# Designing an antibody Fv against AcaC

The target is the bacterial protein AcaC.

Target sequence: MIIIQDYINALKKGKIFGSKCNKCGSVTIPPHPVCPDCGNFEMDLFEIKSEGEVKSFTIIYIPPEQFKEESPYIVAIVSLNDGGGSILGRLLEVDPNNPENIKIGMKVKFEPLLKNDKIVVAFRPV

Starting Fv, with VH and VL each numbered sequentially: VH: EVKLLESGPGLVQPSQTLSLTCTVSGFSLTVLGVSWVRQPPGKGLEWIAAILRNGSKEYNSALKSRLSINRDTSKSQVFLKMNSLQTEDTAIYFCTREFEDYSIEYWGPGTMVTVSS VL: DIQMTQSPPSLSASLGDKVTITCQASQDISLNLAWYQQKPGKAPRQLIRYALMEDLGTPSRFSGSGSGRDFSFSISNVASEDIASYYCLQTSRGYTFGAGTKLEIK

Predicted structure:
């Protein structure tokens, strides 16, 4: 069983863990005992390491109110290397006004941001 | 791919104004900001000023009255001016790329500025 | 303004040693601290951000720890290429570097 305190303790040691769904491969941060995508209960603790590839993306022009000053920005689904499943995150260091520079399959690295004491899942090109 | 290159006068006299230029490539100034850091010979690092991707400017409070930072996004250049130079302003001046969380990851090679009569 | 107290100002180590450098912030900065390596005649290189997280390409023998006001940086198995000065940087409010620690190898 995955406990939020284990996630917090690992974070204090510089490690970021999520949960990976055994059925659909969706990765969630922080770890959650139930897959939010398919409802599966068999979730594995998974350390998020450095690399993956963009599977899809979209550009957020009209964000939720709390992110209004950050628009436009890019969100992407990233396939993590080494069987790590897929995860939704921000794509940084790419101009959202030049989306032709975003390619499906482009290699990215995990670059988490710490904003207001919360992990923001993010990636940037390698 | 990402490069920053400082240019400046090398030698200046006390009381004069320092003008430095940082030329960047591999990213747009409208996507990421630029910061200036200096290092006196044999001493530690001191952050000076930043210009963010939205054009907002930030200055080291101890130096603010003497500093001006500006940019030309079409030429990929950032400019730093420092008035009323003194000998203690002698340092290597680095320009750096700001990252989203204010971390400083990319540094230019630095340019030496000597303030001497 | 946030002040950073870094110690020691210098270290002398033998190859294979473990060394530890500390930084103390004048107020709580949570995890908003980075560690930099500067080899002689070169620009600094970021090794660790958010106090704990190694940047890509950082050798695993480098590590960071701490939160709040007290932070540590350690090098295990010191090698000759580790001859450098090391700096902490707080990023919570403005930017403040520690005074630096010069590492020498005997």

All structures and binding effects described here were computed, not measured.

## VH Glu100 to Tyr and VL Ser30 to Trp

The first design placed aromatic residues in CDR-H3 and CDR-L1. The old residues had no assignable contacts, because the starting Fv could not be placed reliably. Together, the mutations seemed to enhance predicted affinity greatly, and this became the baseline.

VH Tyr100 lay against target Leu92 and hydrogen-bonded to the Glu93 backbone. VL Trp30 covered target Leu11 and the stretch from Leu114 to Lys118, hydrogen-bonding to Asp117. The rings plausibly anchored separate patches, though their contributions could not be separated.

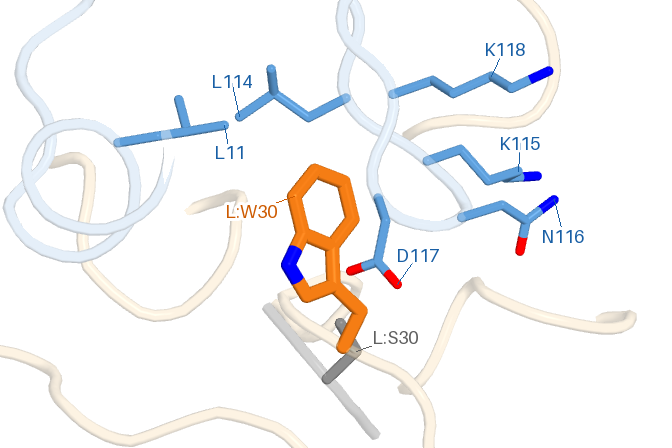
VL Ser30 (gray) to Trp (orange), with target Leu11 and Leu114 through Lys118 in blue. In every panel, a dashed line is a polar contact in that particular model; the discussion ignores those that don't recur across predictions.

## VH Tyr100 to Glu and VL Ser92 to Arg

VH Tyr100, beside target Leu92 and Glu93, reverted to Glu, while VL Ser92 in CDR-L3, which grazed target Lys115 and Asn116, became Arg. The pair probably left the binder binding less tightly in the model, and was discarded.

VL Arg92 formed a salt bridge with target Asp117, but VH Glu100 lost the hydrogen bond to Glu93, and neighbouring CDR-H3 contacts disappeared. A carboxylate may be poorly suited to this partly hydrophobic, acidic spot.

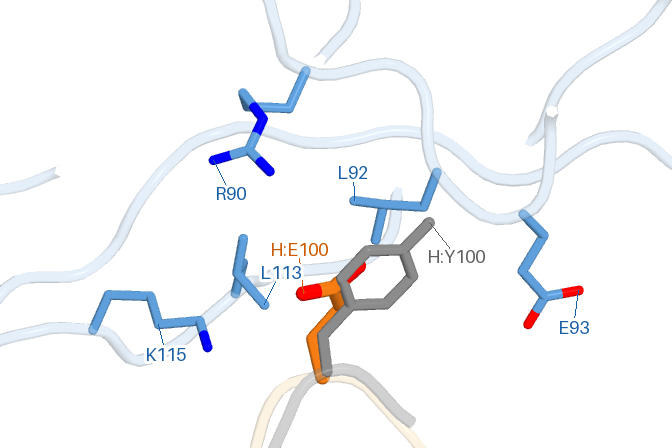
VH Tyr100 to Glu, with target Arg90, Leu92, Glu93, Leu113 and Lys115.

## VH Arg97 to His

VH Arg97 in CDR-H3 formed a salt bridge with target Glu93, while also lying near Arg124. With His there, interaction was predicted to be strongly disfavoured, and the baseline stayed.

No dependable binding geometry emerged. Histidine is shorter and mostly neutral, so it probably could not replace the salt bridge.

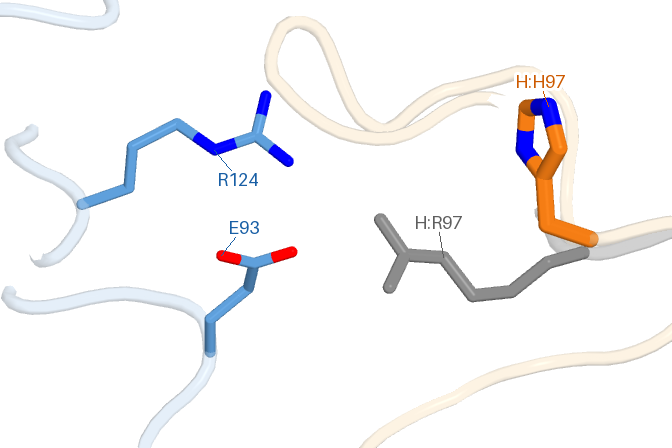
VH Arg97 to His, laid onto the baseline pose, with target Glu93 and Arg124.

## VH Leu52 to Lys and VL Ser92 to Arg

VH Leu52 in CDR-H2 had no persistent target contact, and VL Ser92 only brushed target Lys115 and Asn116. Set against the baseline, the Lys and Arg variant was a stronger predicted binder, and both mutations were carried forward.

VL Arg92 again paired with target Asp117, while VH Lys52 made no lasting contact. VL Leu31 and Met53 gained contacts around target Lys12, Lys13 and Pro112, although VH Asp101 lost its bonds to Lys115. The new salt bridge is a plausible explanation, but neither mutation was tested alone.

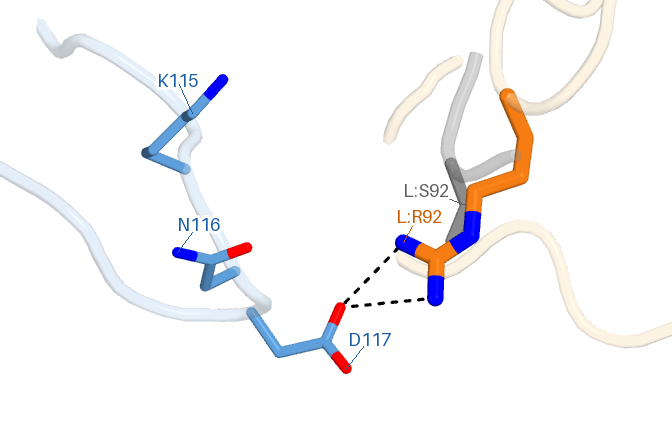
VL Ser92 to Arg, with target Lys115, Asn116 and Asp117.

## VH Tyr100 to Phe

This mutation removed only the hydroxyl from VH Tyr100, which touched target Leu92 and bonded to the Glu93 backbone. Following the change, the binder was expected to bind less tightly, so Tyr stayed.

VH Phe100 still met target Leu92 and also reached Leu113, but the hydrogen bond was gone. A ring alone was apparently not enough.

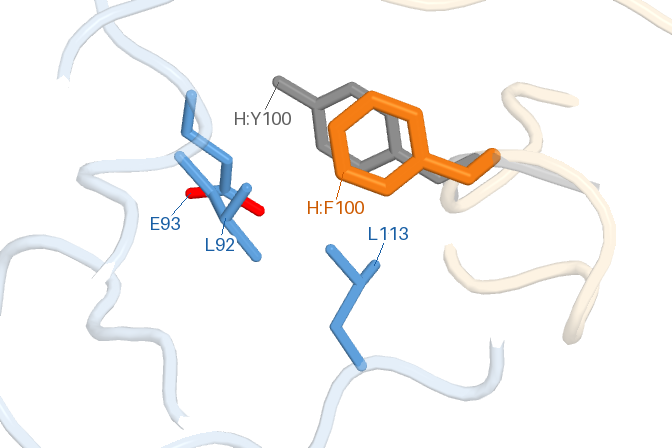
VH Tyr100 to Phe, with target Leu92, Glu93 and Leu113.

## VH Val31 to Thr and VH Tyr100 to Lys

VH Val31 in CDR-H1 rested against target Glu93 and Asp95, and VH Tyr100 engaged the same loop. Replacing them with Thr and Lys seemed to diminish predicted affinity sharply, and neither was kept.

The Fv could no longer be positioned reliably. Losing the Tyr ring and hydroxyl probably contributed, but the effect of the more polar Thr remained unknown.

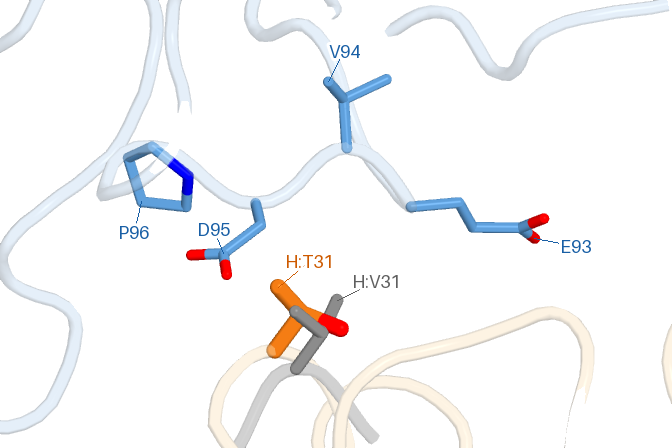
VH Val31 to Thr, with target Glu93, Val94, Asp95 and Pro96.

## VL Trp30 to Tyr

In the baseline, VL Trp30 spanned target Leu114, Asp117, Lys118 and Ile119. Tyr probably left the binder holding the target less tightly in the model, so Trp remained.

VL Tyr30 touched target Asn116 instead, and VL Met53 lost contact with Lys13. The smaller ring seemed unable to cover the same surface as the indole.

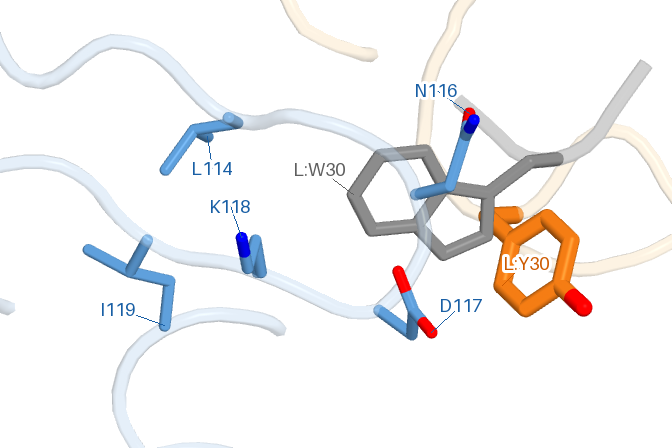
VL Trp30 to Tyr, with target Leu114, Asn116, Asp117, Lys118 and Ile119.

## VH Phe99 to Lys and VH Tyr102 to Trp

Both positions lie in CDR-H3. VH Phe99 sat among target Leu92, Glu93, Glu111 and Arg124, while VH Tyr102 touched Leu113 and Leu114 and bonded to the latter's backbone. Under the Lys and Trp variant, predicted interaction was heavily disfavoured, and the baseline stood.

No credible complex was obtained. Lys lacks a flat hydrophobic face and Trp lacks a hydroxyl, so either could have been responsible.

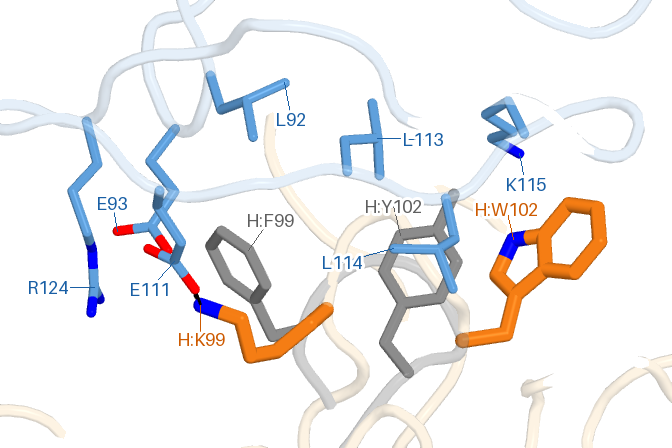
VH Phe99 to Lys and Tyr102 to Trp, with target Leu92, Glu93, Glu111, Leu113, Leu114, Lys115 and Arg124.

## VH Tyr100 to Phe and VL Arg49 to Ser

Phe again replaced VH Tyr100 beside target Leu92 and Glu93. Ser replaced VL Arg49, a framework residue that formed a salt bridge with target Glu111 near Arg124. This variant was a much weaker predicted binder than the baseline and was dropped.

Its placement was uncertain. Since VH Phe100 alone had cost less, the further decline probably reflected the missing salt bridge.

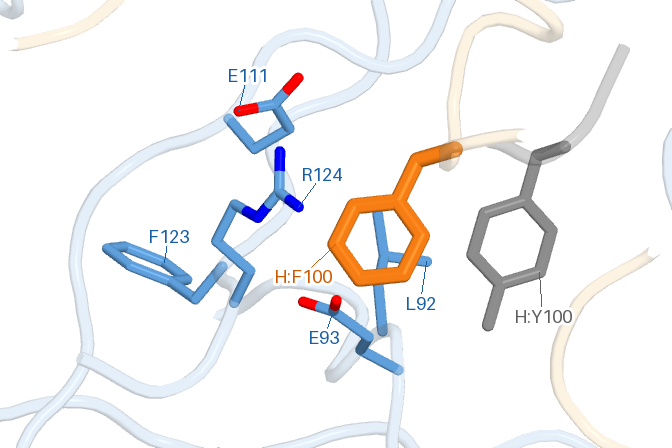
VH Tyr100 to Phe, laid onto the baseline pose, with target Leu92, Glu93, Glu111, Phe123 and Arg124.

## VH Phe99 to Val

This design put a smaller hydrophobic residue where VH Phe99 met target Leu92, Glu93, Glu111 and Arg124. The binder was then expected to bind far less tightly, so Phe was retained.

VH Val99 only skimmed target Leu113 and Arg124, and both VH Leu32 and the VH Tyr100 hydrogen bond lost their hold on Glu93. The Phe ring appeared to fill the site and support its neighbours.

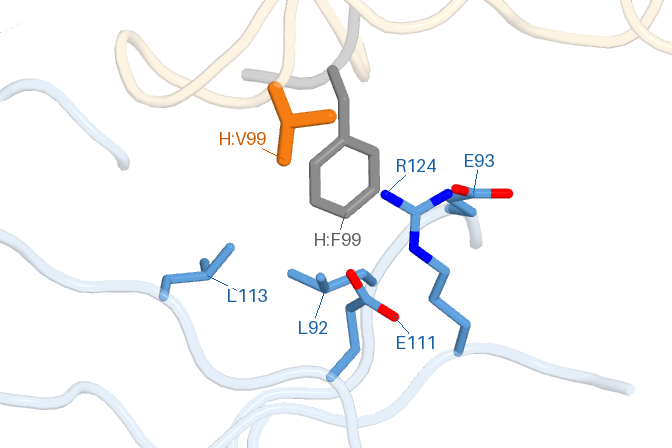
VH Phe99 to Val, with target Leu92, Glu93, Glu111, Leu113 and Arg124.

## VH Glu105 to Asp and VL Arg49 to Tyr

VH Glu105 in CDR-H3 paired with target Arg124, close to Glu93 and Glu111, while VL Arg49 paired with Glu111. Changing them to Asp and Tyr seemed to diminish predicted affinity greatly, leaving the baseline unchanged.

No trustworthy pose remained. Tyr removed a positive charge, as Ser had, and the shorter Asp may not have reached target Arg124.

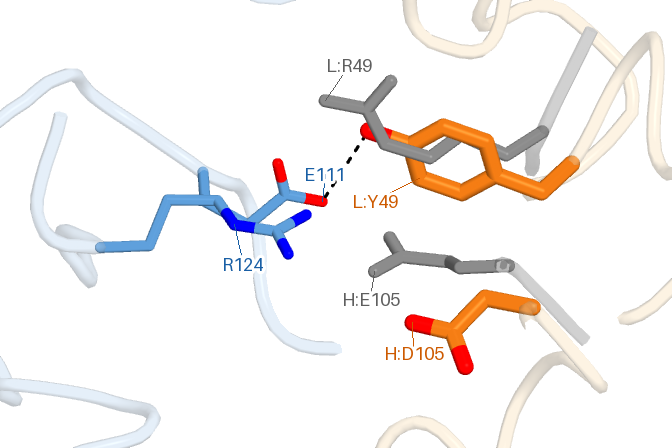
VL Arg49 to Tyr and VH Glu105 to Asp, with target Glu111 and Arg124.

## VL Leu52 to Phe

VL Leu52 in CDR-L2 made only glancing contact with target Lys12 and Lys13, in a helix. Phe probably left the modelled binding less tight, and was not adopted.

VL Phe52 settled against target Gly14, while VL Leu31 lost Lys12 and VL Met53 lost Lys13 and Gly14. The bulky ring may have displaced its neighbours.

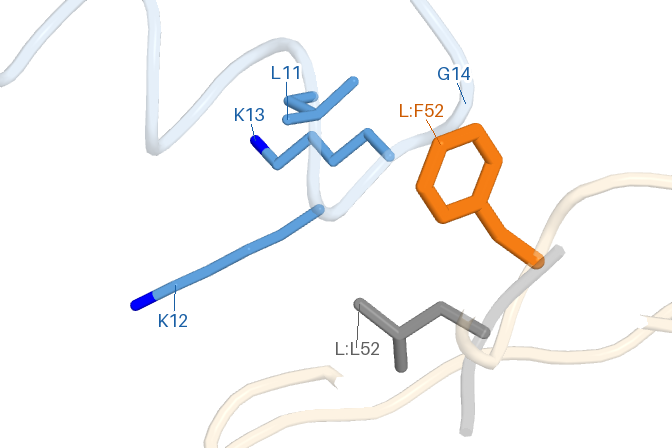
VL Leu52 to Phe, with target Leu11, Lys12, Lys13 and Gly14.

## VL Trp30 to Ser and VL Gly94 to Leu

VL Trp30, lying across target Leu114, Asp117, Lys118 and Ile119, reverted to Ser. VL Gly94 in CDR-L3, with no stable target contact, became Leu. Interaction was predicted to be disfavoured, and both mutations were discarded.

VL Ser30 hydrogen-bonded to target Asp117 but lost the broad packing, and VL Leu94 added no consistent contact. This fitted a preference for a large ring at VL position 30, though Leu could also have affected loop shape.

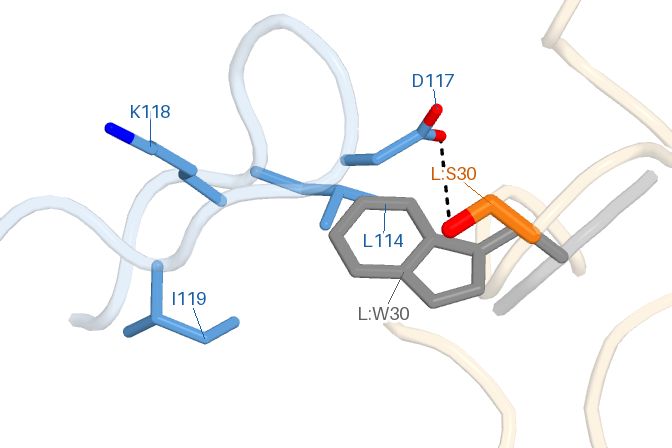
VL Trp30 to Ser, with target Leu114, Asp117, Lys118 and Ile119.

## VL Leu52 to Gln

Here a polar side chain replaced VL Leu52 at the fringe of target Lys12 and Lys13. The variant was a stronger predicted binder and became the baseline.

VL Gln52 touched the same lysines just as lightly, so the contacts did not explain the gain. An amide may simply suit this charged edge better than Leu or Phe.

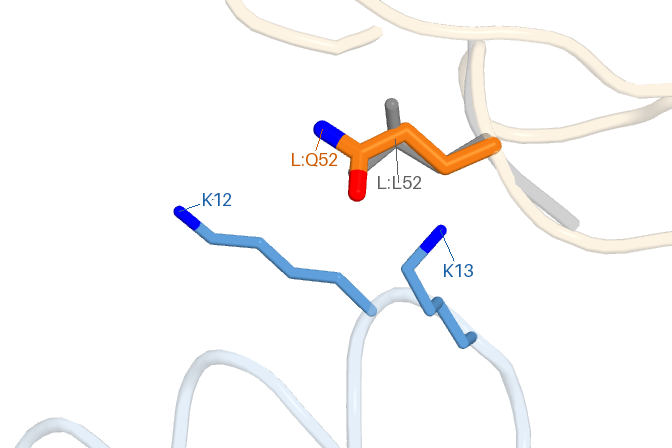
VL Leu52 to Gln, with target Lys12 and Lys13.

## What the predictions favor against AcaC

The best design combined VH Lys52 and Tyr100 with VL Trp30, Gln52 and Arg92. It had a confidently modelled interface and far better predicted binding than the start.

Final sequence: VH: EVKLLESGPGLVQPSQTLSLTCTVSGFSLTVLGVSWVRQPPGKGLEWIAAIKRNGSKEYNSALKSRLSINRDTSKSQVFLKMNSLQTEDTAIYFCTREFYDYSIEYWGPGTMVTVSS VL: DIQMTQSPPSLSASLGDKVTITCQASQDIWLNLAWYQQKPGKAPRQLIRYAQMEDLGTPSRFSGSGSGRDFSFSISNVASEDIASYYCLQTRRGYTFGAGTKLEIK

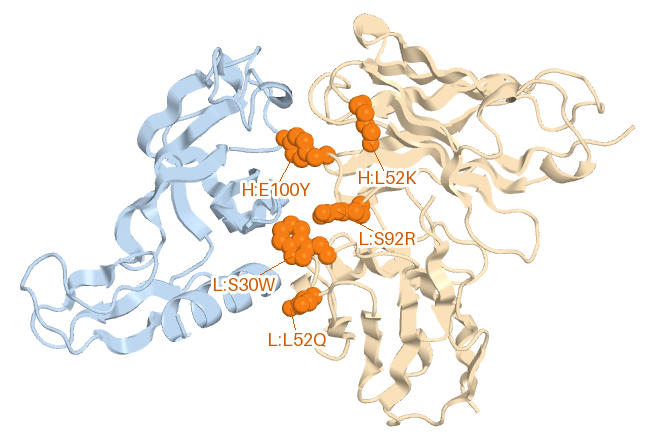
The final complex, with the target pale blue, the binder pale orange and side chains that differ from the start as orange spheres.

The predictions favor large aromatics at the main packing sites: VH Phe99 between target Leu92 and Arg124, VH Tyr100 with its hydrogen bond to the Glu93 backbone, and VL Trp30 across Leu114 and the Asp117 turn. VH Tyr102 and VL Tyr50 also bonded to the backbone of the target strand from Pro112 to Leu114, though neither was tested alone.

They also favor long, complementary charges: VH Arg97 for target Glu93, VL Arg49 for Glu111 and, less certainly, VL Arg92 for Asp117 and VH Glu105 for Arg124. Beside the target's Lys12 and Lys13, they prefer polar Gln at VL position 52.

They argue against shrinking the aromatic anchors, removing the VH Tyr100 hydroxyl, neutralizing the arginines that face the target's glutamates, or adding a bulky ring at the helix edge.